# Nanobody design against a WXG100 family protein

The starting design is a 122-residue nanobody (VHH) that sits with its CDR2 loop against a mostly helical surface of the target, a WXG100 family type VII secretion target from Acetobacteraceae. All structures and binding effects here are predictions, and none has been measured.

Target sequence: MTVDDQAIVQEQLRQALDAFQKLQTLVLDAHRRLKGLPPAQVEAFWNGQGRRIDATLRSSAMQVEAAFKAFSATGQVASAKDRHLVTEARRYLAEGP

Starting design: EVQLQASGGGFVQPGGSLRLSCAASGSTDGVSAIGWFRQAPGKEREFVSAIKLRYVPLSYYADSVKGRFTISRDNSKNTVYLQMNSLRAEDTATYYCAPGRRRGGRFEADYWGQGTQVTVSS

Co-folded model of the target and the binder:
Amino acid sequence: MTVDDQAIVQEQLRQALDAFQKLQTLVLDAHRRLKGLPPAQVEAFWNGQGRRIDATLRSSAMQVEAAFKAFSATGQVASAKDRHLVTEARRYLAEGP
Amino acid sequence: EVQLQASGGGFVQPGGSLRLSCAASGSTDGVSAIGWFRQAPGKEREFVSAIKLRYVPLSYYADSVKGRFTISRDNSKNTVYLQMNSLRAEDTATYYCAPGRRRGGRFEADYWGQGTQVTVSS
């Protein structure tokens, strides 16, 4: 593994983590906006938008997993913050669609 | 460990409606999903509907109930509902709710509580 190869996989992991975290924030923002609304309206939102949001978030989580495997194979060590995000992505994937 | 109690069953004529409740006694913070199942006499217990409780709260339905049943959640009451419309005789069963998770495209219940009887008859 060359130094250029290590930099490439590090950047891929950074990009994957950034994308996953932005999507998590989007989901949390949706929950905040829906807070206090009647349960039927909340269900209609998630039933209408949720499958696309879930598919995107799941694809992003798979990209995090793949990028982390490539990163770890170089022998590099991720920060505690990045490891936490990897753990969250793995939990999401374990729950299935 | 969360305890779930199903309620709201009863007698209804074909075409009628009922709303079942699944009340949690405790926090659902660690629960991945809640599912509804039903069992008619002489038949296997079958999946009816589920809702995920974490991240994106997707809803899932058996083909036999799609368009007629709606699962929903009320976090303020720590309760999941199953609204059953356009009921048919074949919906007659004991209905159970259970905590669990989705794996391999299906809901795997952690354990079962007591059910509530739904009878659809003329």

Residues are numbered sequentially along each chain, without an antibody numbering scheme. In CDR2, Tyr55, Val56, Pro57 and Leu58 cover a target patch that includes Val27, Trp46, Gly50 and Tyr92. On either side, binder Arg54 forms a salt bridge with target Glu95, and binder Ser59 hydrogen-bonds to target Glu43. The framework rests against target Pro39 and Glu43.

1. The model gives R102K, in CDR3, essentially unaltered binding. Binder Arg102 only grazes target Glu95 and Pro97, while lysine keeps the charge and hydrogen-bonds to the Pro97 backbone. That bond brings no clear benefit, and the starting design remains the baseline.

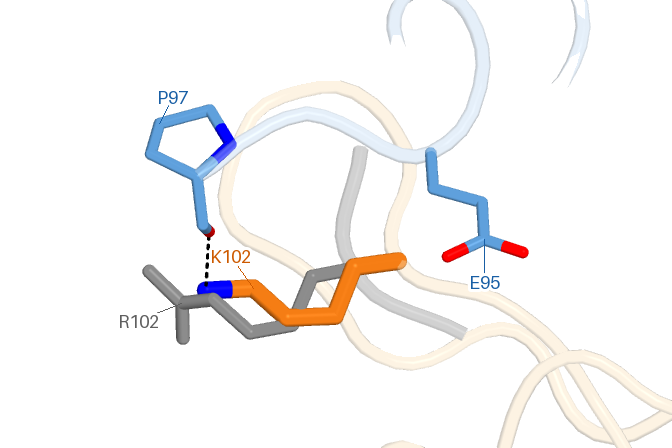
R102K beside target Glu95 and Pro97, with the old side chain gray, the new one orange and target residues blue. Each close-up shows one of several predicted models, with close polar atoms joined by dashes; only those that persist from model to model count as bonds in the text.

2. Predicted engagement of the target by the R54H, V56D mutant wanes sharply. Arg54 has supplied the salt bridge to target Glu95, and Val56 the packing against target Val27, Trp46, Gly50 and Asp54. The mutant cannot be placed reliably. Burying a carboxylate in that largely nonpolar patch is probably costly, but either swap could be responsible.

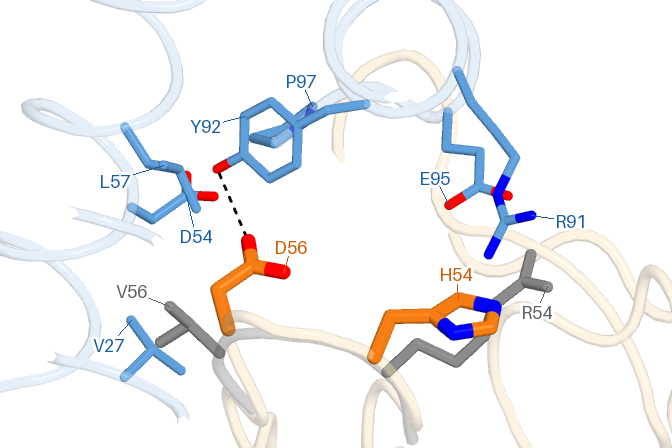
R54H and V56D near target Val27, Asp54, Tyr92 and Glu95.

3. Carrying K52H, the binder is expected to attach less firmly. Lys52 in CDR2 hydrogen-bonds to the backbone of target Gly96, despite the nearby positive charge of target Arg58. The shorter histidine only brushes target Glu95, which suggests that reach matters. A new bond from binder Arg103 to the backbone of target Ala94 does not make up the difference.

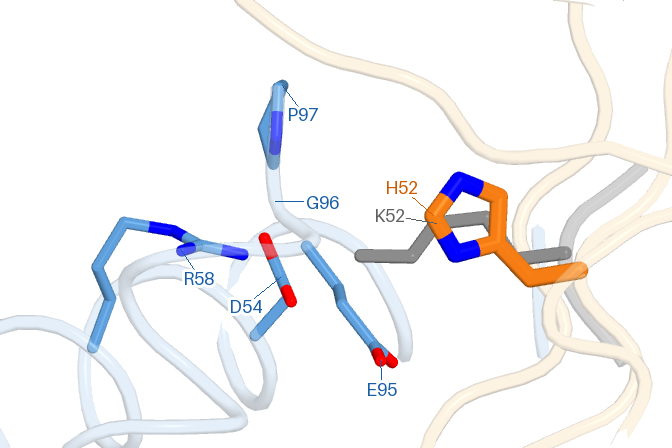
K52H near target Arg58, Glu95 and Gly96.

4. The S59F mutant is predicted to be a stronger binder than the baseline. Phenylalanine gives up serine's hydrogen bond to target Glu43, keeps the backbone bond to target Arg51, and lies against target Trp46 and Asn47. Aromatic packing plausibly outweighs the lost bond. Elsewhere, binder Ser32 and Arg102 gain bonds to target Glu95 and Gly96 respectively, while binder Lys52 loses its bond and binder Asp74 leaves target Pro39. This mutant becomes the baseline.

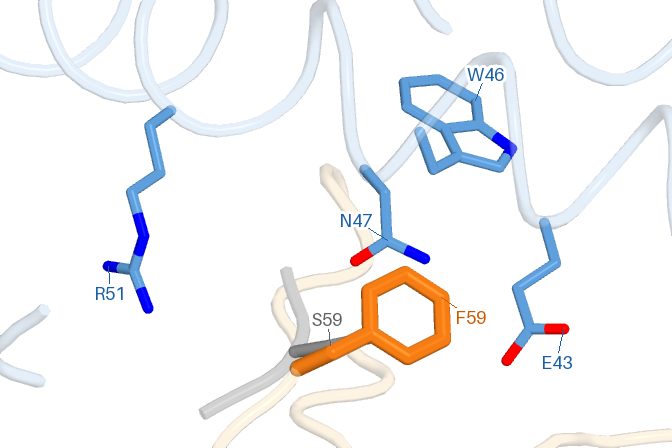
S59F with target Glu43, Trp46, Asn47 and Arg51.

5. For R102L, the model reports impaired binding. Binder Arg102 now shares a backbone-to-backbone hydrogen bond with target Gly96, whereas leucine hardly reaches Gly96 or Pro97. Since lysine was tolerated earlier, a long, positive side chain may suit this edge of the interface. Arginine stays.

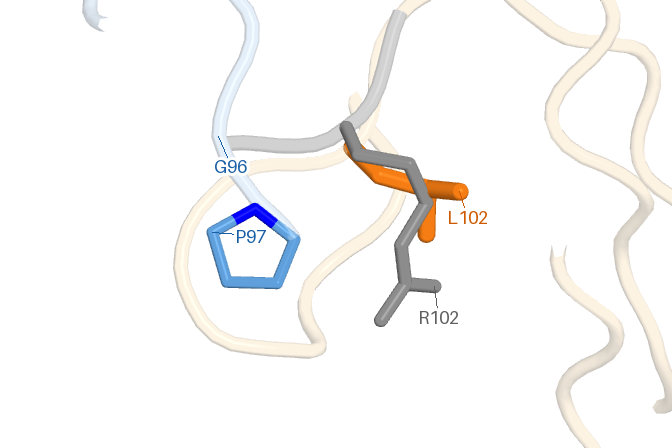
R102L beside target Gly96 and Pro97.

6. With L58V and R101K together, modelled engagement of the target intensifies. Leu58 lies across target Gly50, Arg51 and Asp54, but valine only skims Arg51, and binder position 101 has no lasting contact with either side chain. The pose shifts. Binder Arg54 gains a salt bridge to target Asp54 and exchanges one like-charged target neighbor, Arg91, for another, Arg51. Binder Lys52 bonds to the backbone of target Pro97, while binder Ser32 and Val56 let go of target Glu95 and Gly50 respectively. The new seating may explain the gain, though neither swap can be credited alone. Both enter the baseline.

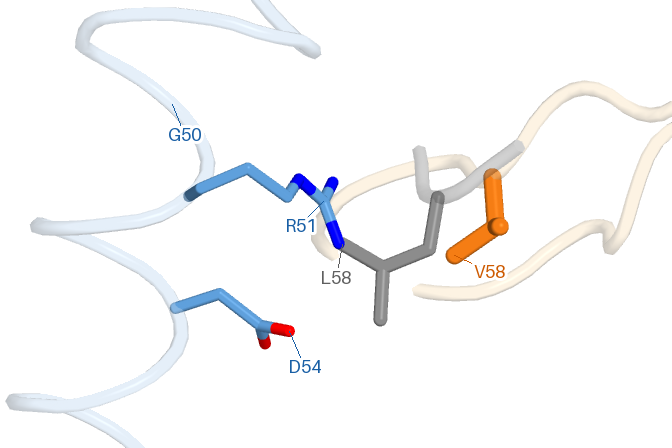
L58V with target Gly50, Arg51 and Asp54.

7. With F59E, the binder is predicted to hold on far less firmly. In the shifted pose Phe59 rests on target Glu43 and Trp46, and with glutamate the model finds no dependable arrangement. Losing the ring and placing a negative charge beside Glu43 are both likely penalties.

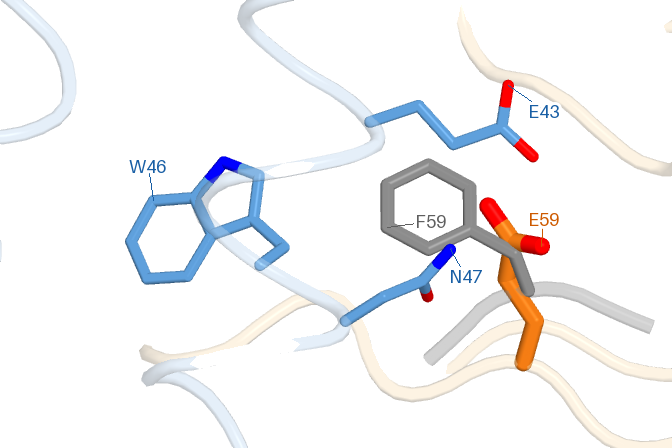
F59E near target Glu43, Trp46 and Asn47.

8. The Y55T mutant is a stronger computed binder than the baseline. Threonine loses tyrosine's contact with target Gln24 but preserves the packing on target Val27 and Tyr92 and the backbone bond to target His31. It also bonds to target Glu95 through both backbone and side chain, so a hydroxyl held close to the main chain seems to fit well here. The swap is carried forward.

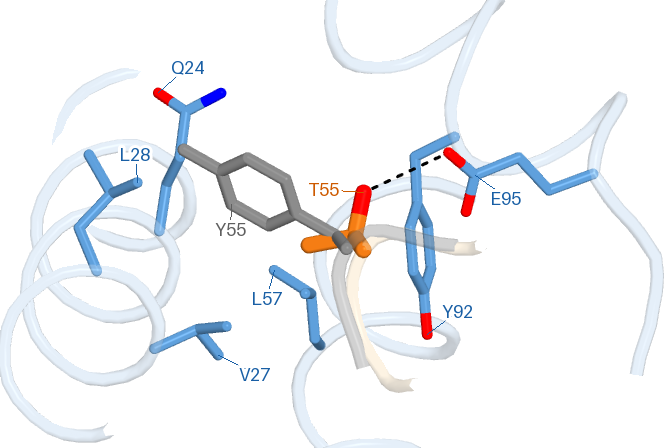
Y55T among target Gln24, Val27, Tyr92 and Glu95.

9. Model output for K52R shows binding about the same as before. Lys52 bonds to the target backbone at Pro97, and arginine reaches it at both Glu95 and Pro97. Binder Arg54, however, loses its packing on Pro97, which may cancel the gain. The baseline keeps lysine.

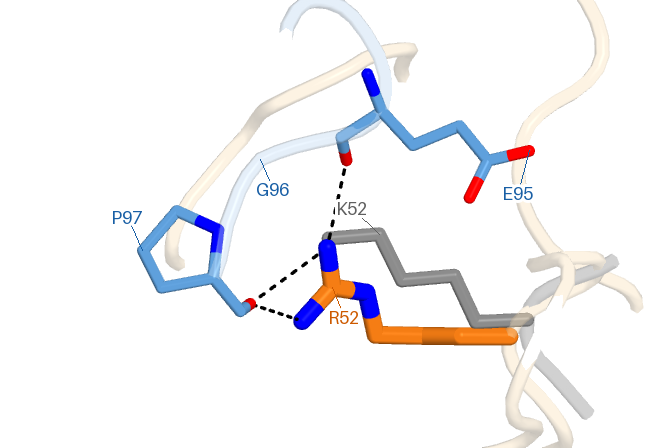
K52R beside target Glu95, Gly96 and Pro97.

10. Predicted engagement falls steeply for the reversion F59S. Serine recovers its hydrogen bond to target Glu43 but forfeits the ring's packing on Glu43 and Trp46. In the framework, Thr70 gains contact with Glu43 and Ser72 loses contact with target Pro39. The polar bond again appears a poor substitute for aromatic packing.

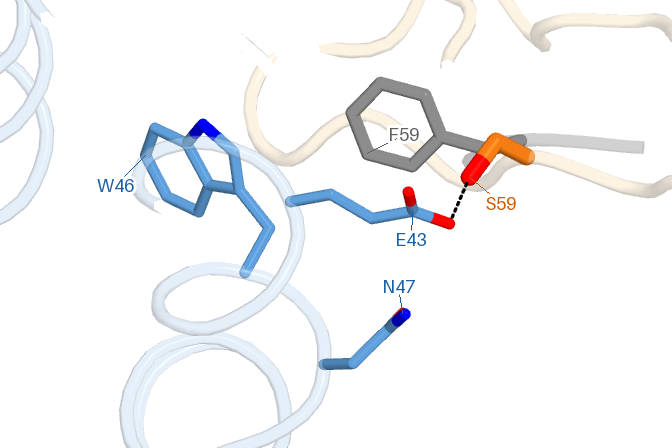
F59S with target Glu43, Trp46 and Asn47.

11. Carrying S32Y in CDR1, the binder is expected to attach with about equal firmness. In the current pose neither serine nor tyrosine keeps a contact with the target, so the added ring apparently has nothing to grip. The swap is not kept.

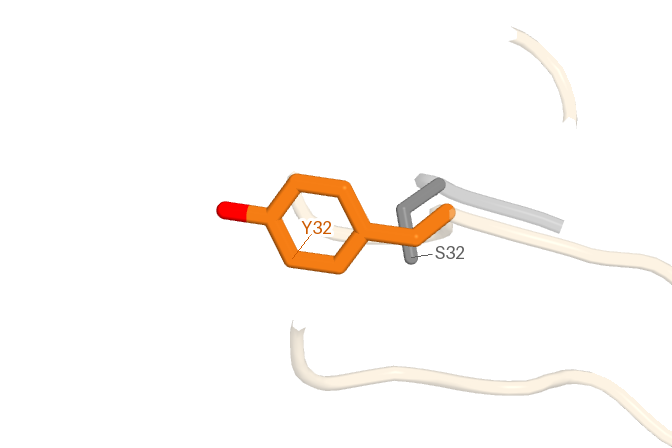
S32Y, with no target residue close enough to be drawn.

12. The V56F, F59Y mutant is predicted to be a far weaker binder than the baseline. Phe56 retains valine's contacts with target Val27, Trp46 and Asp54 and adds target Ile53, Leu57 and Tyr92, while Tyr59 has the same partners as Phe59. These contacts do not explain the loss. Crowding at 56 or a poorly accommodated hydroxyl at 59 is possible, but neither swap is tested alone.

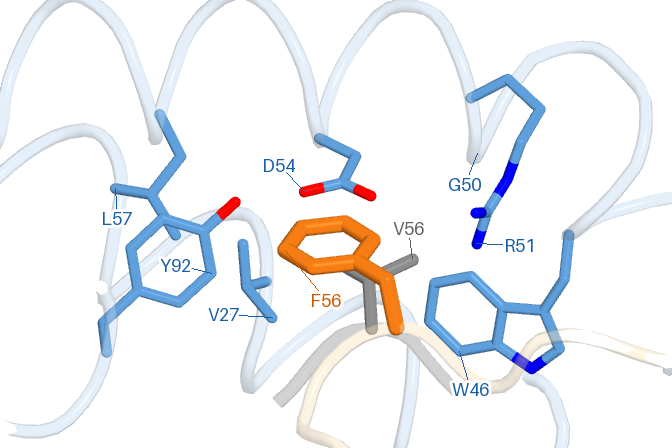
V56F among target Val27, Trp46, Asp54, Leu57 and Tyr92.

13. The model gives F59V severely impaired binding. With the ring gone from target Glu43 and Trp46, no trustworthy pose emerges. Hydrophobicity alone seems insufficient, probably because the short, branched valine cannot cover the same surface.

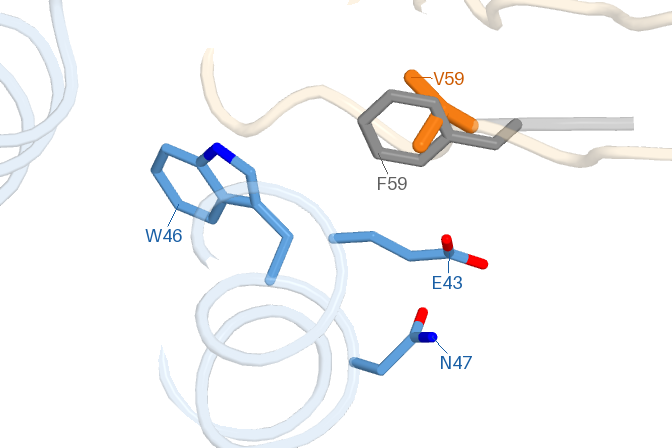
F59V near target Glu43, Trp46 and Asn47.

14. Computed engagement by the R54L mutant wanes greatly. Although close to target Arg58, binder Arg54 forms a salt bridge with target Asp54, lies along target Glu95 and Pro97, and bonds to the backbone of target Gly96. Leucine keeps only the Glu95 packing, and binder Lys52 also loses its bond to Pro97. Arginine's charged tip appears to secure this side of the interface.

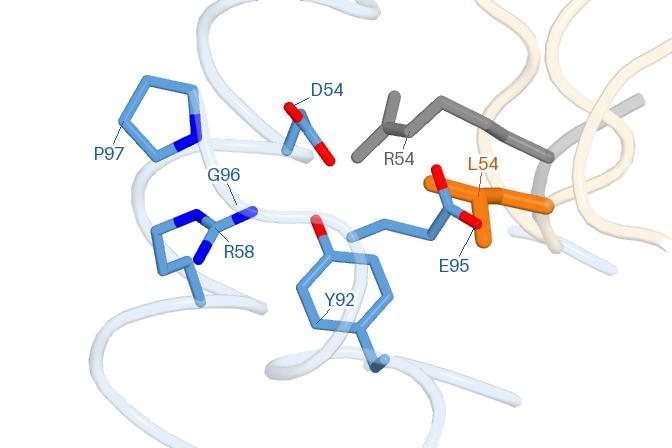
R54L among target Asp54, Arg58, Glu95, Gly96 and Pro97.

15. Bearing R54E, the binder is expected to attach much less firmly. Glutamate still touches target Glu95, but sets like charges side by side and makes neither arginine's salt bridge nor its bond to the target backbone. Because neutral leucine also fares badly, repulsion is probably only part of the cost.

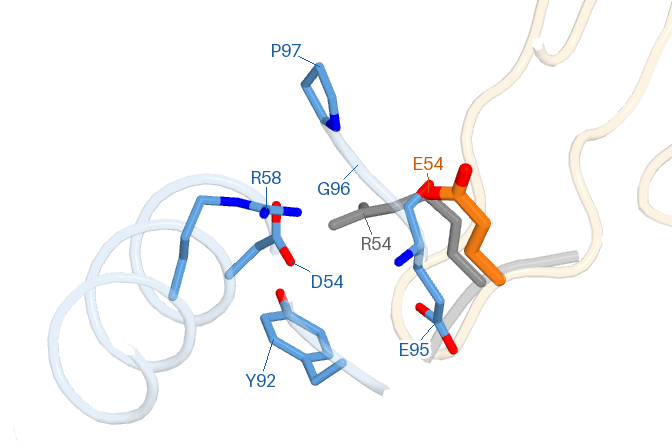
R54E among target Asp54, Arg58, Glu95, Gly96 and Pro97.

16. The K52R, G105D mutant is little different from the baseline in predicted binding. Arg52 again adds a bond to the backbone of target Glu95 while binder Arg54 slips off target Pro97. Position 105 in CDR3 makes no sustained contact as glycine or aspartate. Neither swap is adopted.

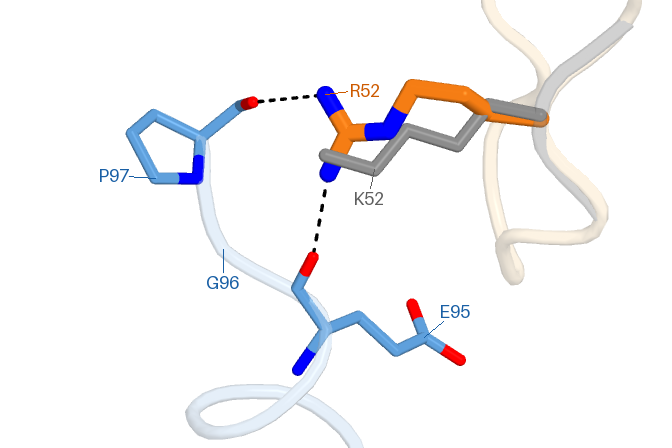
K52R near target Glu95, Gly96 and Pro97.

The best design is mutant 8, which carries Y55T, L58V, S59F and R101K. It is predicted to bind far better than the starting design, and its interface is modelled with confidence.

Final design: EVQLQASGGGFVQPGGSLRLSCAASGSTDGVSAIGWFRQAPGKEREFVSAIKLRTVPVFYYADSVKGRFTISRDNSKNTVYLQMNSLRAEDTATYYCAPGKRRGGRFEADYWGQGTQVTVSS

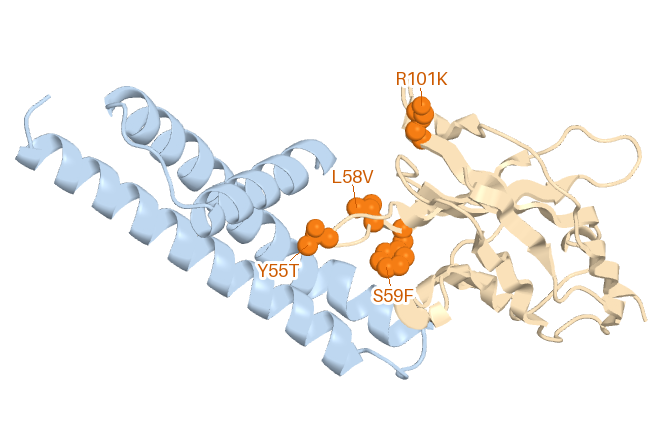
The final complex, with the target pale blue, the binder pale orange and the side chains changed from the start as orange spheres.

Against this target, the predictions favor an interface carried by CDR2. They favor phenylalanine at binder position 59 to cover target Glu43 and Trp46, and arginine at 54 to link target Asp54 with the target's C-terminal residues. Between them, threonine at 55 combines packing with hydrogen bonds to target Glu95, and the compact Val56 and Pro57 sit against Trp46. Position 52 suits a long, positive hydrogen-bond donor, either lysine or arginine. Framework Tyr61, Thr70 and Ser72 add contacts around target Glu43 and Pro39, while valine at 58 is supported only in combination with Lys101.

The predictions disfavor small or acidic residues at binder position 59, leucine or glutamate at 54, histidine at 52 and leucine at 102. Charge or bulk at 56 is suspect, though seen only in double mutants, and the swaps at the noncontacting positions 32 and 105 show no computed benefit.